User: What chemical problem does this site on the zinc- or iron-chelating domain protein from Candidatus Micrarchaeota pose for a nanobody?

Model: It mixes hydrophobic side chains with charged loops, so a binder must cover greasy surface without burying polar groups that have no partner. All structures and binding outcomes here are computed, not measured.

User: The target is MGSCLQSGKCCTSFGVCVTPFDLLRISKAIGLKPEDIVQFIPEPPNRERTEPAVIVDTGKFLMVLKWKKELICMFYSGSGCNIYEDRPMLCRTYPFCLKNGKFSEMKSRVCPSSWIPEAMEKKQYLADLKQYEKEVMAYRLMVEKWNGKGGGSFIGFLKYSIKEAKKLSKLF

The starting nanobody, numbered sequentially rather than by an antibody scheme, is EVQLVESGGGQVETGGSLRLSCQASGSNFDDLLLAWFRQRPGKEREFVATISPLGRYITYGSSVKGRFTISRDNAKSTVYLQMNSLKPEDTAVYYCYASRGITPSWGQGTQVTVSS

Here is the predicted structure of the unmutated complex.
Amino acid sequence: MGSCLQSGKCCTSFGVCVTPFDLLRISKAIGLKPEDIVQFIPEPPNRERTEPAVIVDTGKFLMVLKWKKELICMFYSGSGCNIYEDRPMLCRTYPFCLKNGKFSEMKSRVCPSSWIPEAMEKKQYLADLKQYEKEVMAYRLMVEKWNGKGGGSFIGFLKYSIKEAKKLSKLF
Amino acid sequence: EVQLVESGGGQVETGGSLRLSCQASGSNFDDLLLAWFRQRPGKEREFVATISPLGRYITYGSSVKGRFTISRDNAKSTVYLQMNSLKPEDTAVYYCYASRGITPSWGQGTQVTVSS
Repeated sequence: MGSCLQSGKCCTSFGVCVTPFDLLRISKAIGLKPEDIVQFIPEPPNRERTEPAVIVDTGKFLMVLKWKKELICMFYSGSGCNIYEDRPMLCRTYPFCLKNGKFSEMKSRVCPSSWIPEAMEKKQYLADLKQYEKEVMAYRLMVEKWNGKGGGSFIGFLKYSIKEAKKLSKLF
Repeated sequence: EVQLVESGGGQVETGGSLRLSCQASGSNFDDLLLAWFRQRPGKEREFVATISPLGRYITYGSSVKGRFTISRDNAKSTVYLQMNSLKPEDTAVYYCYASRGITPSWGQGTQVTVSS
């Protein structure tokens, strides 16, 4: 039992999906612009992540953190996350999720399989999962509006979604 | 800027094979994320396959997994799509795609036609 061991396996195993709410927090914390933090990758099939795909040039893409080396998150130091306190909500909650409002685990888990959170830590994970759900829902609506207008460019989407997230962050 | 030129398209019978090539120029090929997309008649452009700069991240669309293989040759600045066990449903214009961060590049496309 315990908390995230900072094993680095999720930081080095897949693209870390983000929302513009995540980008606002990270940019504020470390002073980098969103366009210096993210990349867009083609949407893979059968993904467990809840973040929606964005239409750009008629293709579907996921907004993820940049890699400093392929599959290695730009913020992974080799011993932990350089922005641990400001991690994307996906990273704060992985490998856990909500199913029908209830605490659960994701099917594809790269974390060491033997750990589960203690009661106090589970309370924090639940709070983070609820916040993640709110942010992803808001992001999904932003993406639906963007896609419904036929999409656009990556930089256009980034500017649009950051502007929308700034407005909504005042309500959270 | 990256310029992408596809080749290797053509007509082939059901069950046949075809290999598409995409030559990149104008930029450092080694740091590009590369992909293939296709647009079937009357459909939206859809994802086919992607390969990361060092080849550690490779994914395929559900309808082509097991039949198609993406690969890259960094020395020749070329990405390939080996298409086996072709079906009429694979008839489409195939587009090469490259990106660096938030800067995408697309090829002009190459036609693949799979006849019954």

Each step is compared with the baseline, the best design so far. What does P to V at binder position 53 do?

Model: Predicted binding is weaker. P53, in CDR2, only grazes the target's E70, and the variant cannot be placed reliably. Proline restricts the backbone, so it may help shape this loop.

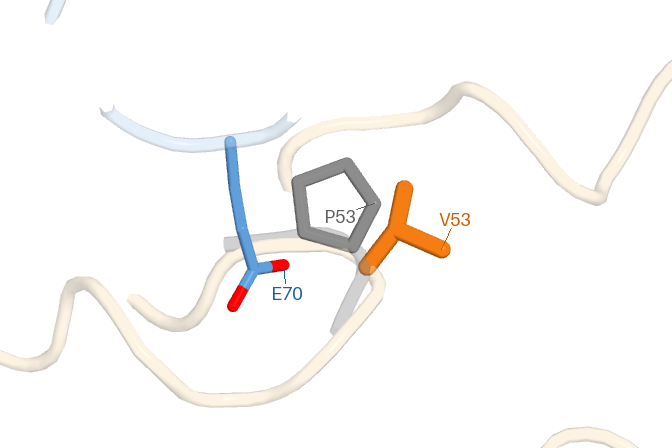
P to V at position 53 near target E70, with the old side chain gray, the new one orange and target residues blue. Here and below, any dashes link polar atoms that lie close in one sampled model; the discussion ignores those that don't recur across predictions.

User: And L to I at position 33, in CDR1?

Model: The swap is predicted to destabilize the complex. L33 rests against target I41, P42 and W67, while the variant's pose is uncertain. Isoleucine is equally greasy but branches nearer the backbone, suggesting that shape matters here.

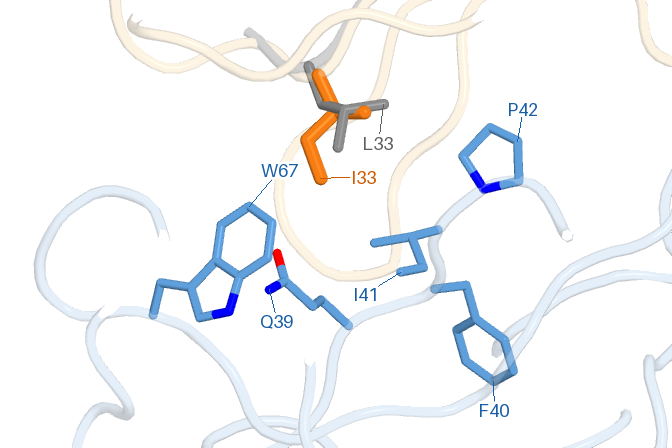
L to I at position 33, with target I41, P42 and W67.

User: What about I to K at position 102, in CDR3?

Model: The nanobody is less likely to bind, by the model. I102 lies against target E35, V38, F40 and I155. Lysine yields no dependable pose; despite the acidic E35, its charge probably suits this largely nonpolar patch poorly.

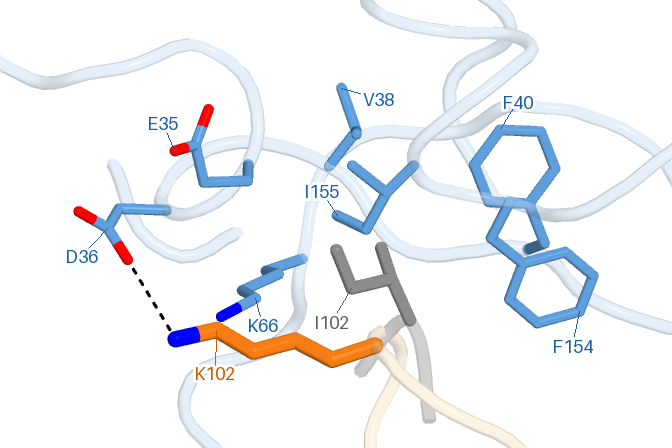
I to K at position 102, with target E35, V38, F40 and I155.

User: Suppose S to E at position 52 comes with I to Y at 102?

Model: Predicted binding weakens. In the baseline, CDR2's S52 hydrogen-bonds to target E70. Glutamate could repel that residue and tyrosine could crowd the patch around 102, but the pose is unresolved and neither swap can be blamed alone.

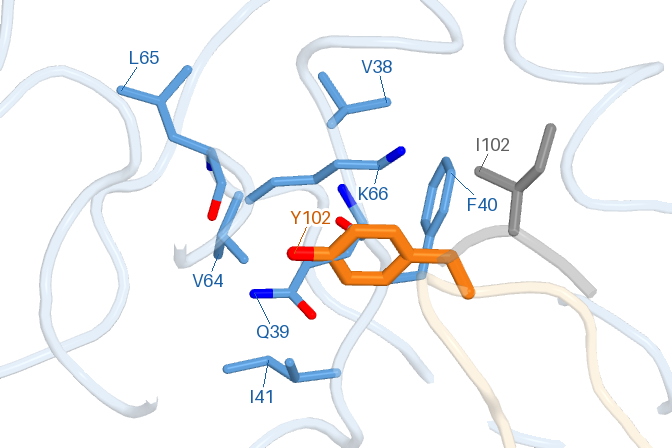
I to Y at position 102, laid onto the baseline's pose, with target V38, F40 and K66.

User: And R to G at position 56 with I to F at 102?

Model: The pair is predicted to destabilize the complex. R56, in CDR2, leans on target E70 and hydrogen-bonds to it. Glycine may loosen the loop, or phenylalanine may fit badly; with no trustworthy pose, the cause stays open.

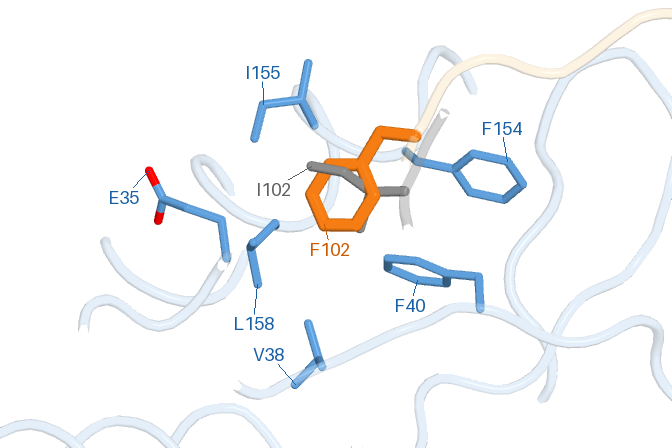
I to F at position 102, with target V38, F40, F154 and I155.

User: What happens with Y to F at position 97, in CDR3?

Model: Predicted binding is stronger, and this becomes the baseline. Y97 touches target F61, whereas F97 reaches both F61 and F154. Binder I102 also gains F154, though framework W106 loses its hydrogen bond to target D57. Dropping the hydroxyl plausibly lets the ring settle among the target's aromatics.

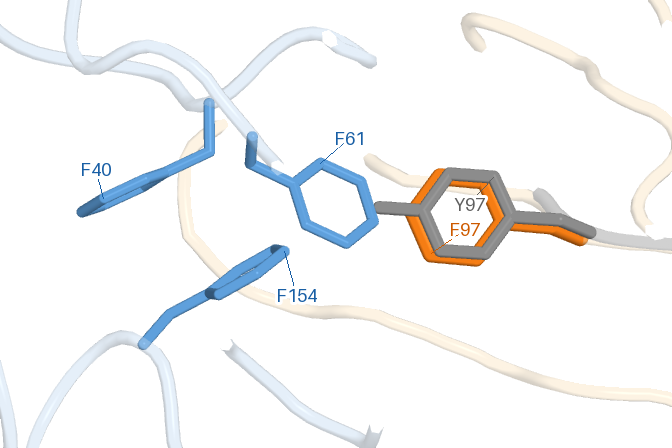
Y to F at position 97, with target F40, F61 and F154.

User: How about Y to T at position 57, in CDR2?

Model: By the model, binding is less likely. Binder Y57 covers target W67 and L71. Threonine gives up both, gaining a backbone hydrogen bond to E70, while W106 regains its bond to target D57. Those bonds apparently do not repay the lost ring packing.

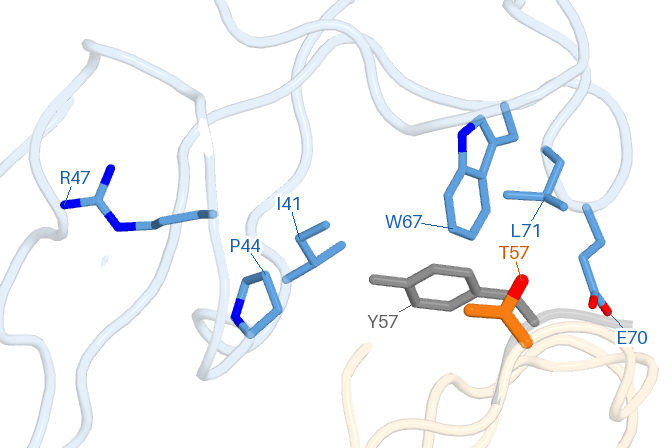
Y to T at position 57, with target W67, E70 and L71.

User: And Y to R at the same position?

Model: Predicted binding is weaker here too, and the pose is uncertain. Arginine is long, but a flexible, charged chain probably cannot replace a ring against target W67 and L71.

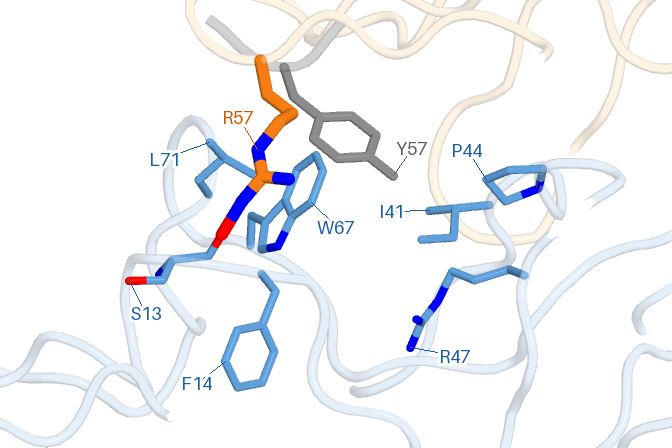
Y to R at position 57, with target W67 and L71.

User: What does L to Y at position 33 give?

Model: It is predicted to destabilize the complex severely. L33 sits against target I41 and P42 in this baseline, and tyrosine leaves no reliable pose. Together with the isoleucine result, this suggests a snug space suited to leucine's shape.

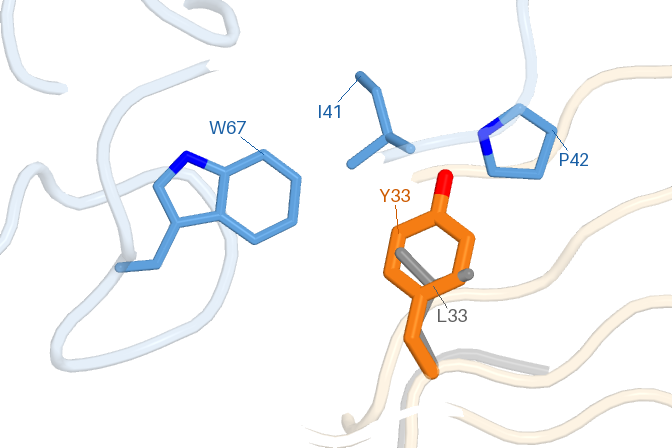
L to Y at position 33, with target I41, P42 and W67.

User: And I to V at position 102?

Model: Predicted binding is essentially unchanged, so the baseline keeps isoleucine. Valine retains target F40, F154 and I155, trading E35 for V38. Either branched hydrophobic residue seems to serve.

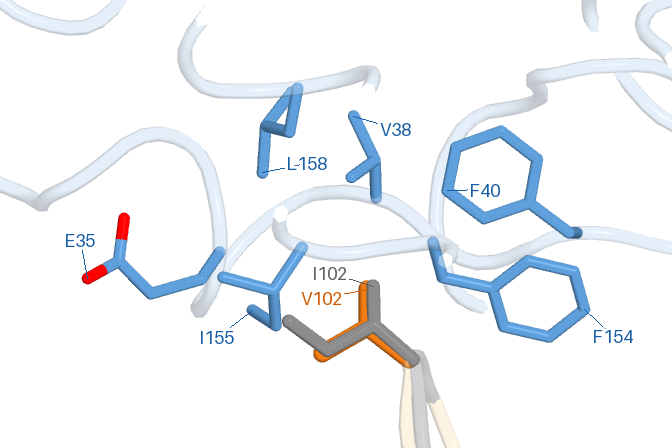
I to V at position 102, with target V38, F40, F154 and I155.

User: What about A to L at position 35, in CDR1?

Model: The nanobody is far less likely to bind, by the model. A35 just brushes target P42, and the leucine variant has no convincing placement. A light contact need not mean spare room: leucine may crowd the target or the nanobody's own neighboring side chains.

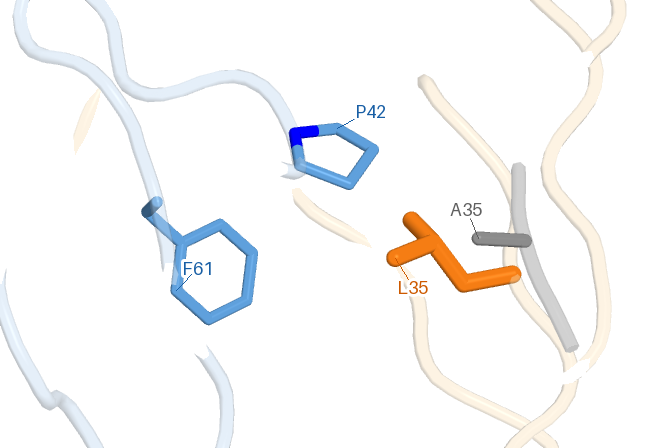
A to L at position 35, with target P42 and F61.

User: And S to G at position 52?

Model: Predicted binding is much stronger, making this the baseline. Serine's hydrogen bond to target E70 disappears, and glycine hardly meets that residue. However, binder P53 and Y57 now press against E70, and I102 picks up target V38. Removing the side chain may let CDR2 close around the glutamate.

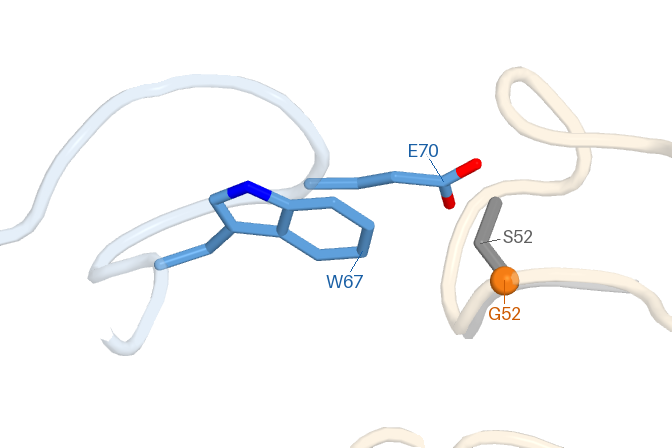
S to G at position 52, with target W67 and E70.

User: How do R to W at position 56 and P to Y at 104 fare together?

Model: They are predicted to stabilize the complex, and both join the baseline. R56 holds a positive charge near target K69; tryptophan instead lies against K69 and E70, keeping the backbone bond to E70. In CDR3, P104 touches only target F154, while tyrosine adds V56, S153 and a hydrogen bond to D57.

Elsewhere, framework E44 and R45 gain contacts with target T58, while binder T59 loses target P44 and I102 loses V38. Relieved repulsion and broader packing are both plausible causes, but the swaps' shares cannot be separated.

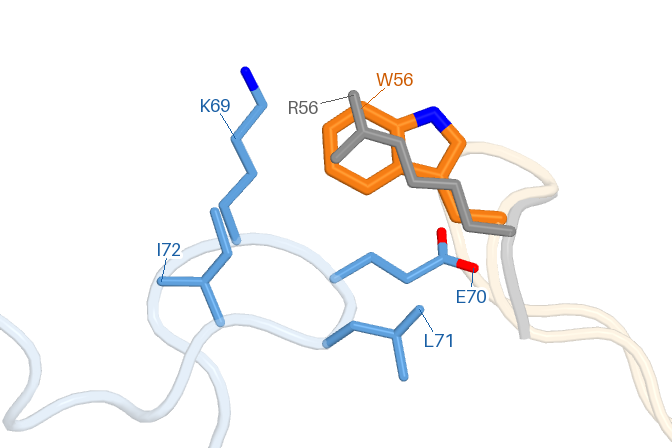
R to W at position 56, with target K69 and E70.

User: What about S to K at position 99 with Y to F at 104?

Model: Predicted binding is far weaker, with no dependable pose. S99, in CDR3, skims target F40 and F154, where a long, charged lysine may be unwelcome. Phenylalanine also lacks the hydroxyl for bonding to target D57. Either or both could be responsible.

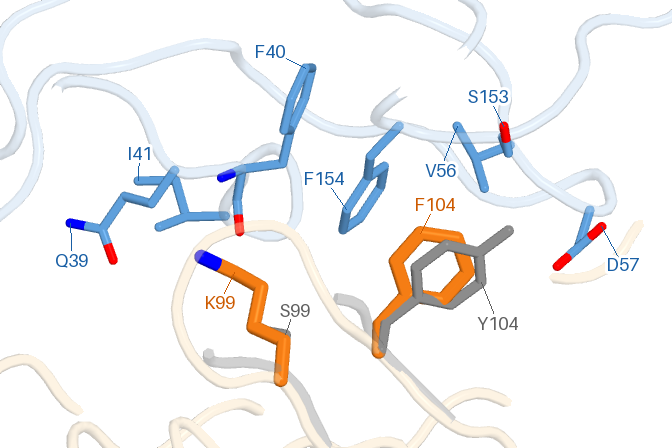
Y to F at position 104 and S to K at 99, laid onto the baseline's pose, with target F40, D57 and F154.

User: And Y to F at both 57 and 104?

Model: This is predicted to destabilize the complex. F57 keeps tyrosine's contacts and adds target I41. F104 holds V56 and F154 but loses S153 and the D57 hydrogen bond, and binder E44 leaves target T58. That points toward the hydroxyl at 104, though no variant isolates it.

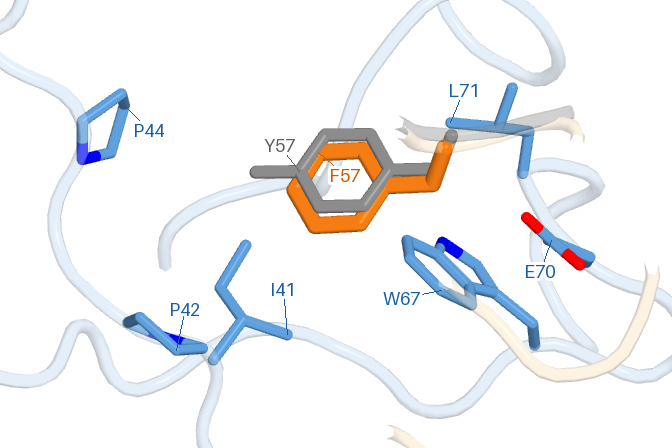
Y to F at position 57, with target I41, W67, E70 and L71.

User: Which design comes out best overall?

Model: The one carrying S to G at 52, R to W at 56, Y to F at 97 and P to Y at 104. Its predicted binding is much stronger than the starting nanobody's, and its interface is modelled with confidence.

Its sequence is EVQLVESGGGQVETGGSLRLSCQASGSNFDDLLLAWFRQRPGKEREFVATIGPLGWYITYGSSVKGRFTISRDNAKSTVYLQMNSLKPEDTAVYYCFASRGITYSWGQGTQVTVSS

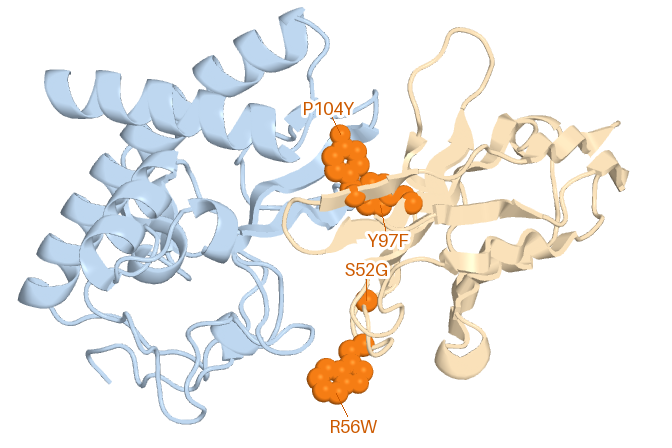
The final complex, with the target pale blue, the binder pale orange and side chains that differ from the start as orange spheres.

User: What does this target want from a binder?

Model: The predictions favor closely fitted hydrophobic packing: leucine at binder position 33 against target I41 and P42, phenylalanine at 97 against F61 and F154, and isoleucine or valine at 102 against F40 and I155. Framework F37 and F47 also cover target P42, and W106 meets D57 and F61.

Around target E70, they favor a CDR2 that hydrogen-bonds through its backbone, with glycine at 52, proline at 53 and a ring at 57 over W67 and L71. Tryptophan at 56, beside target K69, and tyrosine at 104, bonded to D57, are favored as a pair.

They argue against extra bulk at 33 or 35, positive charge at 57 or 102, and trading ring packing at 57 for a small polar side chain.